# Shaping an antibody Fv against a PPOX class F420-dependent enzyme

The target is a PPOX class F420-dependent enzyme from Actinomycetes. The site is mostly helical: a helix, loop and helix in succession, together with a charged patch that includes residues near the N-terminus.

Target sequence: MSEKLKDLLDSPVFGTVATLQPDGSPHQSVVWVGRDADDLFFVTGVDKRKIRNLRPDPRLSVSVNPPDEPYGYAVISGTARFESAGSRRRMDELAVKYTGLTYAEHNPEVYRSLPELVTVHLTPEKIAARFL

Starting Fv: VH: EVQLVESGGGLVQPGGSLRLSCAASGFTISQYNMHWVRQAPGKGLEWVAATNIQFGKSTYADSVKGRFTISADTSKNTAYLQMNSLRAEDTAVYYCARNKKGVVNVFAYWGQGTLVTVSS VL: DIQMTQSPSSLSASVGDRVTITCRASQSIYRYLAWYQQKPGKAPKLLIYSADRLQSGVPSRFSGSRSGTDFTLTISSLQPEDFATYYCQQVYSRLTFGQGTKVEIK

Computed backbone of the complex, before any changes:
Amino acid sequence: MSEKLKDLLDSPVFGTVATLQPDGSPHQSVVWVGRDADDLFFVTGVDKRKIRNLRPDPRLSVSVNPPDEPYGYAVISGTARFESAGSRRRMDELAVKYTGLTYAEHNPEVYRSLPELVTVHLTPEKIAARFL
Amino acid sequence: EVQLVESGGGLVQPGGSLRLSCAASGFTISQYNMHWVRQAPGKGLEWVAATNIQFGKSTYADSVKGRFTISADTSKNTAYLQMNSLRAEDTAVYYCARNKKGVVNVFAYWGQGTLVTVSS
Amino acid sequence: DIQMTQSPSSLSASVGDRVTITCRASQSIYRYLAWYQQKPGKAPKLLIYSADRLQSGVPSRFSGSRSGTDFTLTISSLQPEDFATYYCQQVYSRLTFGQGTKVEIK
């Protein structure tokens, strides 16, 4: 993973996640993305469509775009790995990146009512990037 | 060119109130987090308050919570710090600061400060 | 609040010396740490963000590192303009500063 891509992923850029539905059709959704060394992660509810899609078929891609370069993009593809433990802490880590506050500080009422969370990790198997 | 200019400092008695202003130019404050940081004479830096204008959320240091209110007027591109129930230990130079683009909470831009003296 | 223990509080050094300043966080703050330089009568200047990233326009003799909750600022060869006070700041939650390190000429 290049240094420019690491910088982009460390910024509050939104990621678009593509997953495959049981009938083979695509599903997309927007997430906050985080980086652990050369891996990506995002955090979401255990019952979200993207999670239901990834359990039987863990193939995914994540697309990100630099805000100041309209033709810039990176698409990172690989397979999902799940981590249940510590997903609220991971959500707090992401909230600071995107909002400047932990999730508990940002929206304490919603934080207390959050569903069970899961962390999806992605080790890049392919990277397509332009104009970063 | 990004500029931050603080104003509103002065001498005030304990228990008094004062409103500081931070006039911003070269950027639109609604797109950033705005902060206040203070430094007592001969002492270190102390973060005081932050506002994320886009999300309408504010946070405060424990030392000022309940007494200080950070706010913004986007039509004037200006952030404010309302200081009530002032104490001698609030005597400091007050800086406003803006985050580094793309990196929240990290202060890449600072004003020159305004002195608040709380004395009987 | 997250407490930042910065050390030393002051040091004396000569031009050309390697200077090391440390901060320890009272809990995990991940990489959410910044370093600032402040000269008398002036606002602080950002040196390092995200624990080890050099701010644009800052000389490469400045570097940052992290080991768990321990953070280090290093000046590899001290220059005359580097005599100043240095602060770490955790930028994770309620943004507390260390107490500062004054670097003085020996």

Binder residues carry H: for the heavy chain or L: for the light chain, and target residues have no prefix. Numbering runs sequentially along each chain rather than following an antibody scheme. All structures and outcomes here come from comparing computer-predicted interfaces, not from measurements. Each mutant is made from, and judged against, the best design so far, called the template.

## The light chain loops

Q: What happens when two CDR-L1 tyrosines change together, in L:Y30F/L:Y32G?

A: Predicted binding is far weaker, and the starting design remains the template. L:Tyr30 rests against Glu93, while L:Tyr32 lies on Val96 and hydrogen-bonds to the backbone of Glu93 and Lys97. The mutant cannot be placed reliably on the target, so its contacts are unknown. Losing the whole side chain at L:32 is a plausible cause, but this pair does not separate the two replacements.

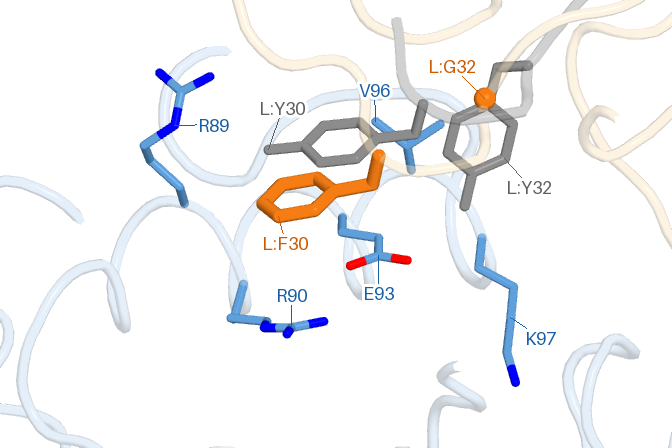
L:Y30F/L:Y32G near Glu93, Val96 and Lys97, with old side chains in gray, new ones in orange and target residues in blue. These views use one predicted model apiece and draw its polar contacts as dashes; the discussion ignores those that don't recur across predictions.

Q: What does reversing a charge in CDR-L2 with L:R53E do?

A: It is predicted to be severely damaging and is discarded. L:Arg53 forms salt bridges with Glu3, Asp7 and Asp10, although it also lies near the positive Arg35. No dependable bound structure emerges with glutamate, probably because this acidic cluster repels another carboxylate.

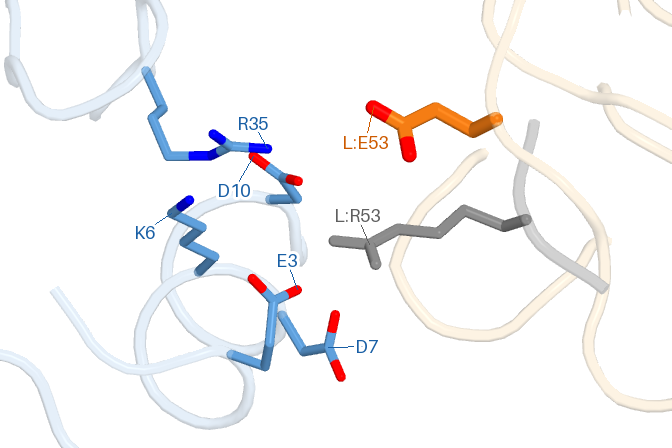
L:R53E with Glu3, Lys6, Asp7, Asp10 and Arg35.

Q: And removing a charge in CDR-L3, with L:R94M?

A: Predicted affinity is about the same, and the template stays. Arginine and methionine both only graze Glu105, so there seems to be little here to gain or lose.

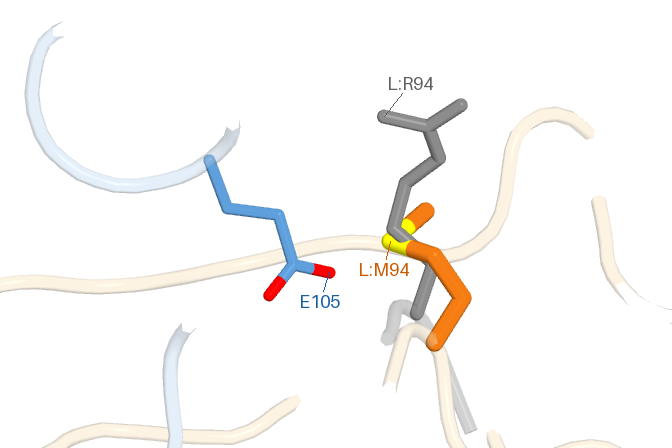
L:R94M beside Glu105.

## The heavy chain and the loop around Gly100

Q: How does the larger, aromatic side chain of H:N52Y fare in CDR-H2?

A: It brings a large predicted gain, and this mutant becomes the template. H:Asn52 hydrogen-bonds to the backbone of Thr99. Tyrosine bonds to the backbone of Gly100 instead and lies against Gly100 and Leu101, while H:Val104 gains contact with Val96. Glycine leaves its backbone accessible, which probably suits a flat ring bearing a hydroxyl.

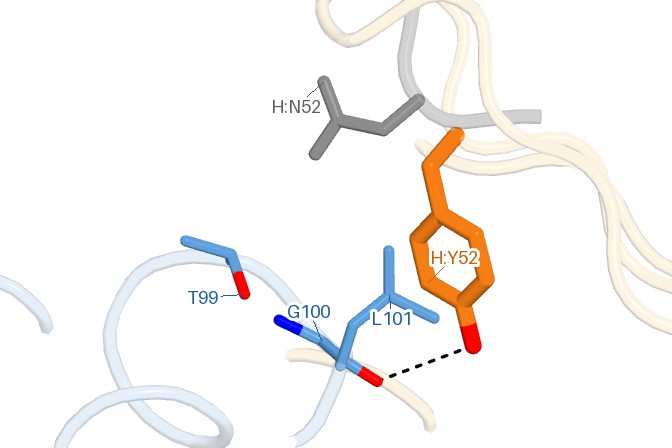
H:N52Y with Thr99, Gly100 and Leu101.

Q: What follows from H:K101E, a charge reversal in CDR-H3?

A: It is predicted to be tolerated, with no real change, and is not adopted. H:Lys101 pairs with Asp68 in the starting design, but has no persistent partner in the current template. Glutamate finds none either, which may be why the charge matters so little.

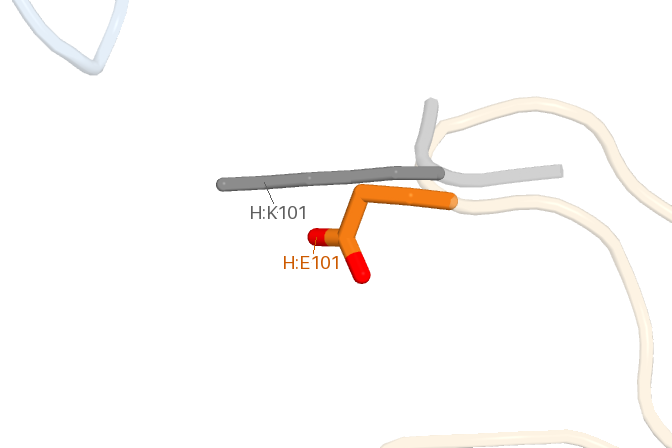
H:K101E, with no target residue near enough to be drawn.

Q: Suppose H:Y52H puts a different ring against the loop. What then?

A: Predicted affinity falls, so tyrosine stays. Histidine still touches Gly100 and Leu101, but its hydrogen bond goes to the Thr99 backbone, as asparagine's does. Elsewhere, H:Val104 loses Val96, L:Tyr92 loses Asp92, and L:Tyr30 loses a hydrogen bond to the Arg89 backbone. A ring alone seems insufficient, and tyrosine's bond to Gly100 may help seat both chains.

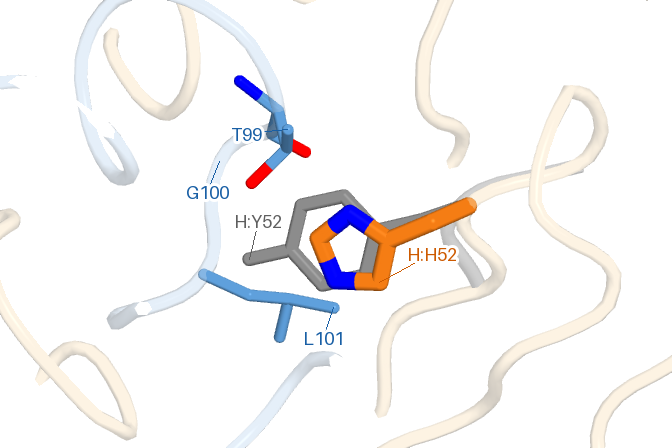
H:Y52H with Thr99, Gly100 and Leu101.

Q: What is the effect of trading a nearby ring for a small polar group, in H:F55S?

A: Predicted binding is essentially unchanged, and the template keeps phenylalanine. H:Phe55 leans on Thr99 and His106, whereas serine only brushes His106. The contacts do not explain why giving up this packing costs so little.

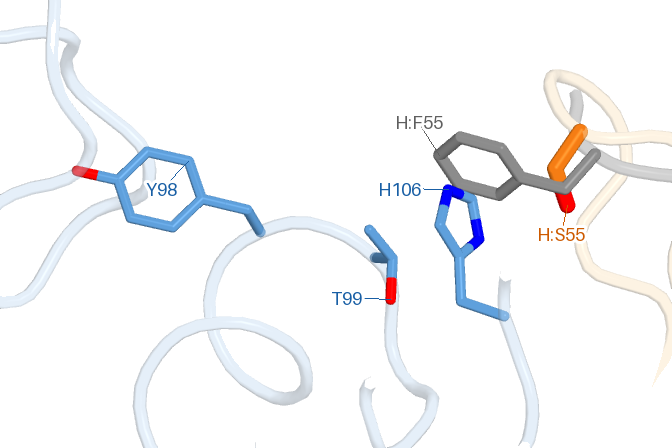
H:F55S with Tyr98, Thr99 and His106.

Q: How does the interface respond to H:N105R in CDR-H3?

A: The predicted loss is large, and asparagine is retained. H:Asn105 sits against Gly100 and hydrogen-bonds to its backbone. The arginine mutant has no trustworthy placement to inspect, but a long, charged side chain may not fit where a compact amide approaches the backbone so closely.

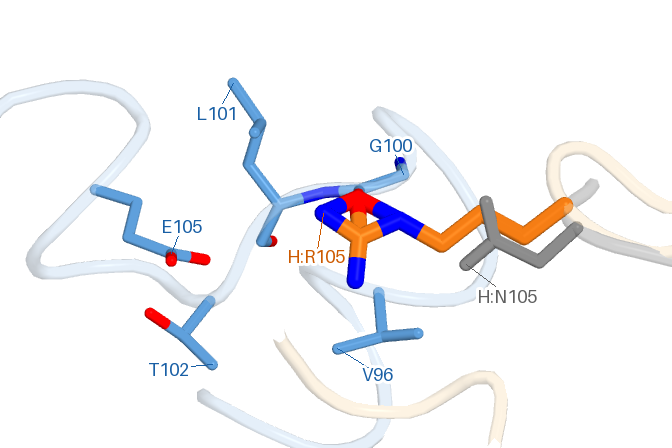
H:N105R with Val96, Gly100, Leu101, Thr102 and Glu105.

## CDR-L1 and CDR-L2 against the helices

Q: What does L:Y32R do, placing a positive charge near Glu93?

A: It gives a poorer predicted binder and is set aside. L:Tyr32 contacts Glu93, Val96 and Lys97 and hydrogen-bonds to the backbone of Glu93 and Lys97. Arginine still lies along Val96 and Lys97, but makes neither those bonds nor a salt bridge to Glu93. H:Val104 also loses Val96, and L:Tyr92 loses Asp92. Tyrosine's shape and backbone bonding appear more useful here than charge.

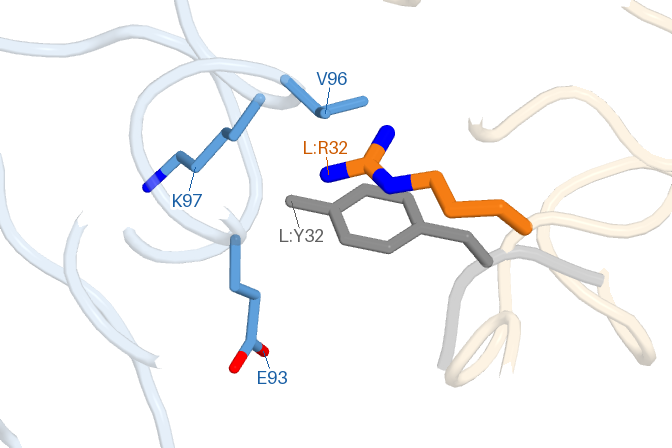
L:Y32R with Glu93, Val96 and Lys97.

Q: What if L:R53G removes the side chain facing the acidic patch?

A: Predicted affinity holds about level, and the template is unchanged. Glycine makes no lasting contact, giving up the salt bridges to Glu3, Asp7 and Asp10 but also escaping the like charge of Arg35. These effects may roughly cancel. That would make the earlier glutamate result a matter of repulsion more than of missing salt bridges.

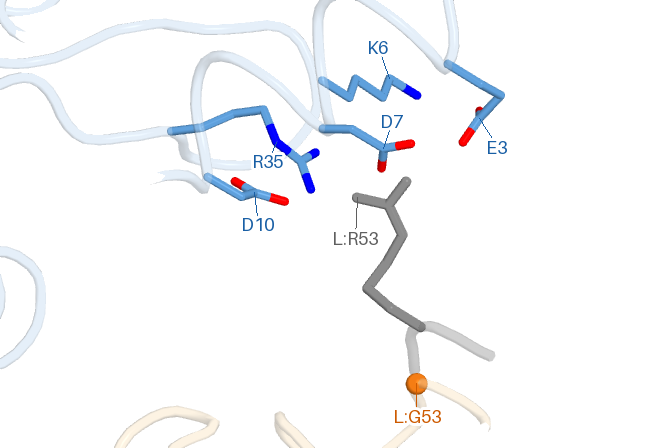
L:R53G with Glu3, Asp7, Asp10 and Arg35.

## CDR-H2 beside Leu101 and His106

Q: What comes of another tyrosine in CDR-H2, through H:K57Y?

A: Predicted binding is weaker, so lysine remains. H:Lys57 touches Leu101 and hydrogen-bonds to the His106 backbone. Tyrosine bonds to the Thr99 backbone and contacts Thr99, Leu101 and His106, and H:Thr59 gains contact with Leu101. However, H:Tyr52 loses its packing against Leu101, and H:Asn105 its packing against Gly100. The new ring may win its contacts at the expense of more valuable ones.

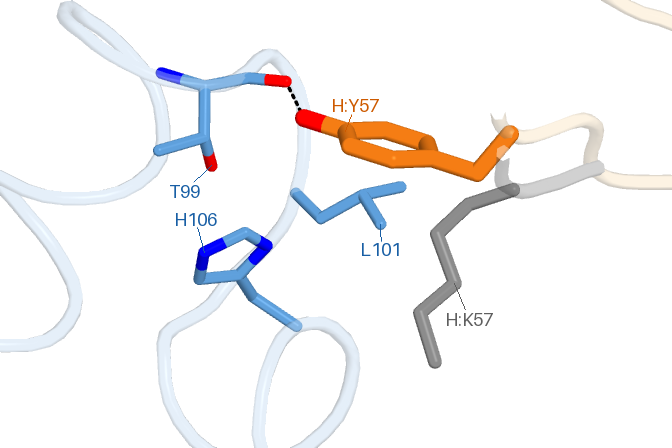
H:K57Y with Thr99, Leu101 and His106.

## The acidic patch

Q: How does one positive side chain compare with another, in L:R53K?

A: The replacement is predicted to be advantageous and joins H:N52Y in the template. Lysine loses the salt bridge to Glu3, keeps those to Asp7 and Asp10, and presses against Asp10. It is still near Arg35, but L:Arg31 no longer is. Its compact charged group may fit the aspartates better, and less repulsion at L:Arg31 may also help.

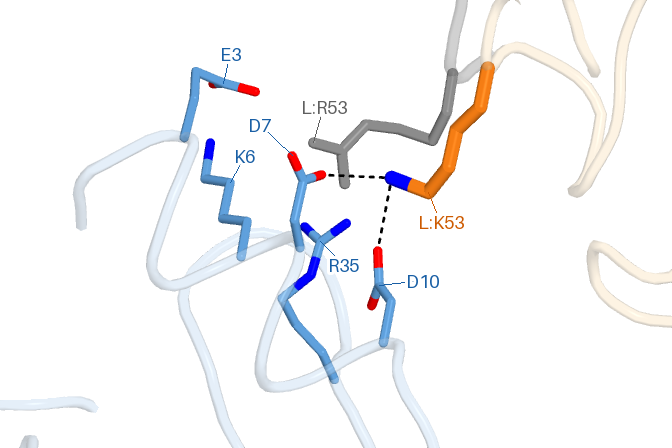
L:R53K with Glu3, Asp7, Asp10 and Arg35.

## The helix face around Val96

Q: Where does H:V104G in CDR-H3 leave the design?

A: It is a predicted loss, and valine is kept. H:Val104 nestles against Val96, Lys97 and Gly100, while glycine holds no stable contact. The backbone hydrogen bonds from H:Tyr52 to Gly100 and from L:Tyr30 to Arg89 also disappear. Valine probably both fills space and restrains a loop that glycine would loosen.

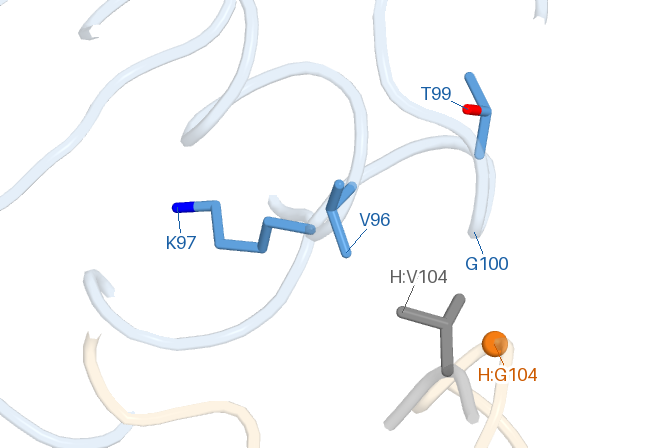
H:V104G with Val96, Lys97, Thr99 and Gly100.

Q: What happens when L:Y30F/L:Y92F removes two hydroxyls?

A: Predicted affinity rises, and both replacements enter the template. L:Phe30 keeps contact with Glu93 and exchanges tyrosine's hydrogen bond to the Arg89 backbone for packing against that residue. L:Phe92 retains Val96 and Thr102 and adds Arg89 and Asp92. Plain rings may settle better against the hydrocarbon portions of these charged residues, though neither replacement can be credited alone. The result also casts suspicion on L:Y32G in the first mutant, albeit in a different template.

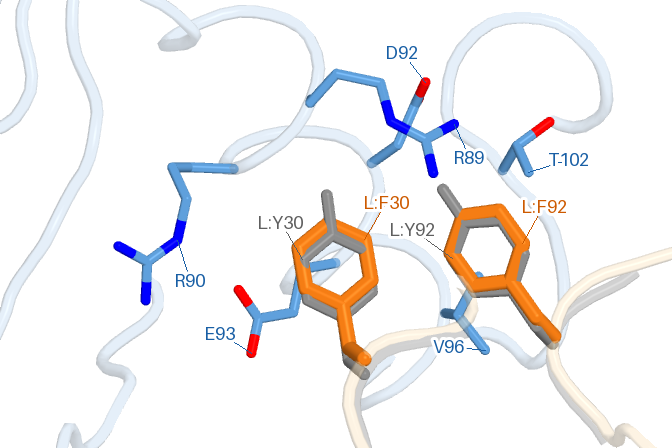
L:Y30F/L:Y92F with Arg89, Asp92, Glu93, Val96 and Thr102.

## The whole interface

The best design overall is H:N52Y/L:Y30F/L:R53K/L:Y92F, a far better predicted binder than the start, with a confidently modelled interface.

Final Fv: VH: EVQLVESGGGLVQPGGSLRLSCAASGFTISQYNMHWVRQAPGKGLEWVAATYIQFGKSTYADSVKGRFTISADTSKNTAYLQMNSLRAEDTAVYYCARNKKGVVNVFAYWGQGTLVTVSS VL: DIQMTQSPSSLSASVGDRVTITCRASQSIFRYLAWYQQKPGKAPKLLIYSADKLQSGVPSRFSGSRSGTDFTLTISSLQPEDFATYYCQQVFSRLTFGQGTKVEIK

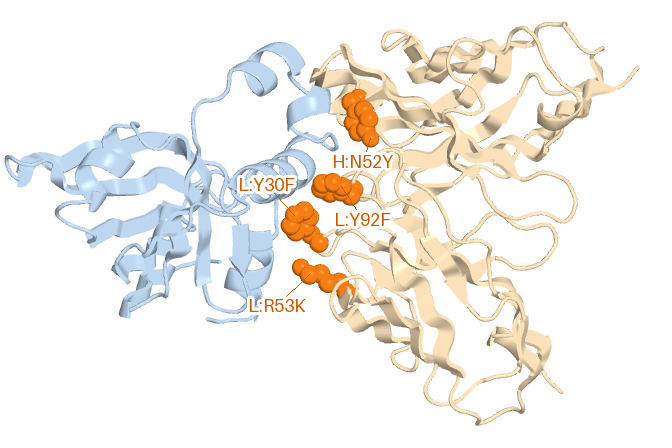
The final complex, with the target in pale blue, the binder in pale orange and side chains that differ from the start as orange spheres.

The predictions favor a binder that combines close packing with backbone hydrogen bonds from Glu93 to Leu101. That means tyrosine at H:52 and a compact asparagine at H:105 against Gly100, tyrosine at L:32 along the helix, and a small hydrophobic valine at H:104. Beside this core, they favor phenylalanines at L:30 and L:92, taken together, and lysine at L:53 facing Asp7 and Asp10. Positions H:55, H:101 and L:94 tolerate the one replacement tried at each.

The changes to avoid are a negative charge at L:53, arginine at H:105 or L:32, histidine in place of H:Tyr52, and glycine at H:104 and probably at L:32. The predictions also favor lysine over tyrosine at H:57, where leaving the neighbors seated on Gly100 and Leu101 appears to matter more than adding contacts.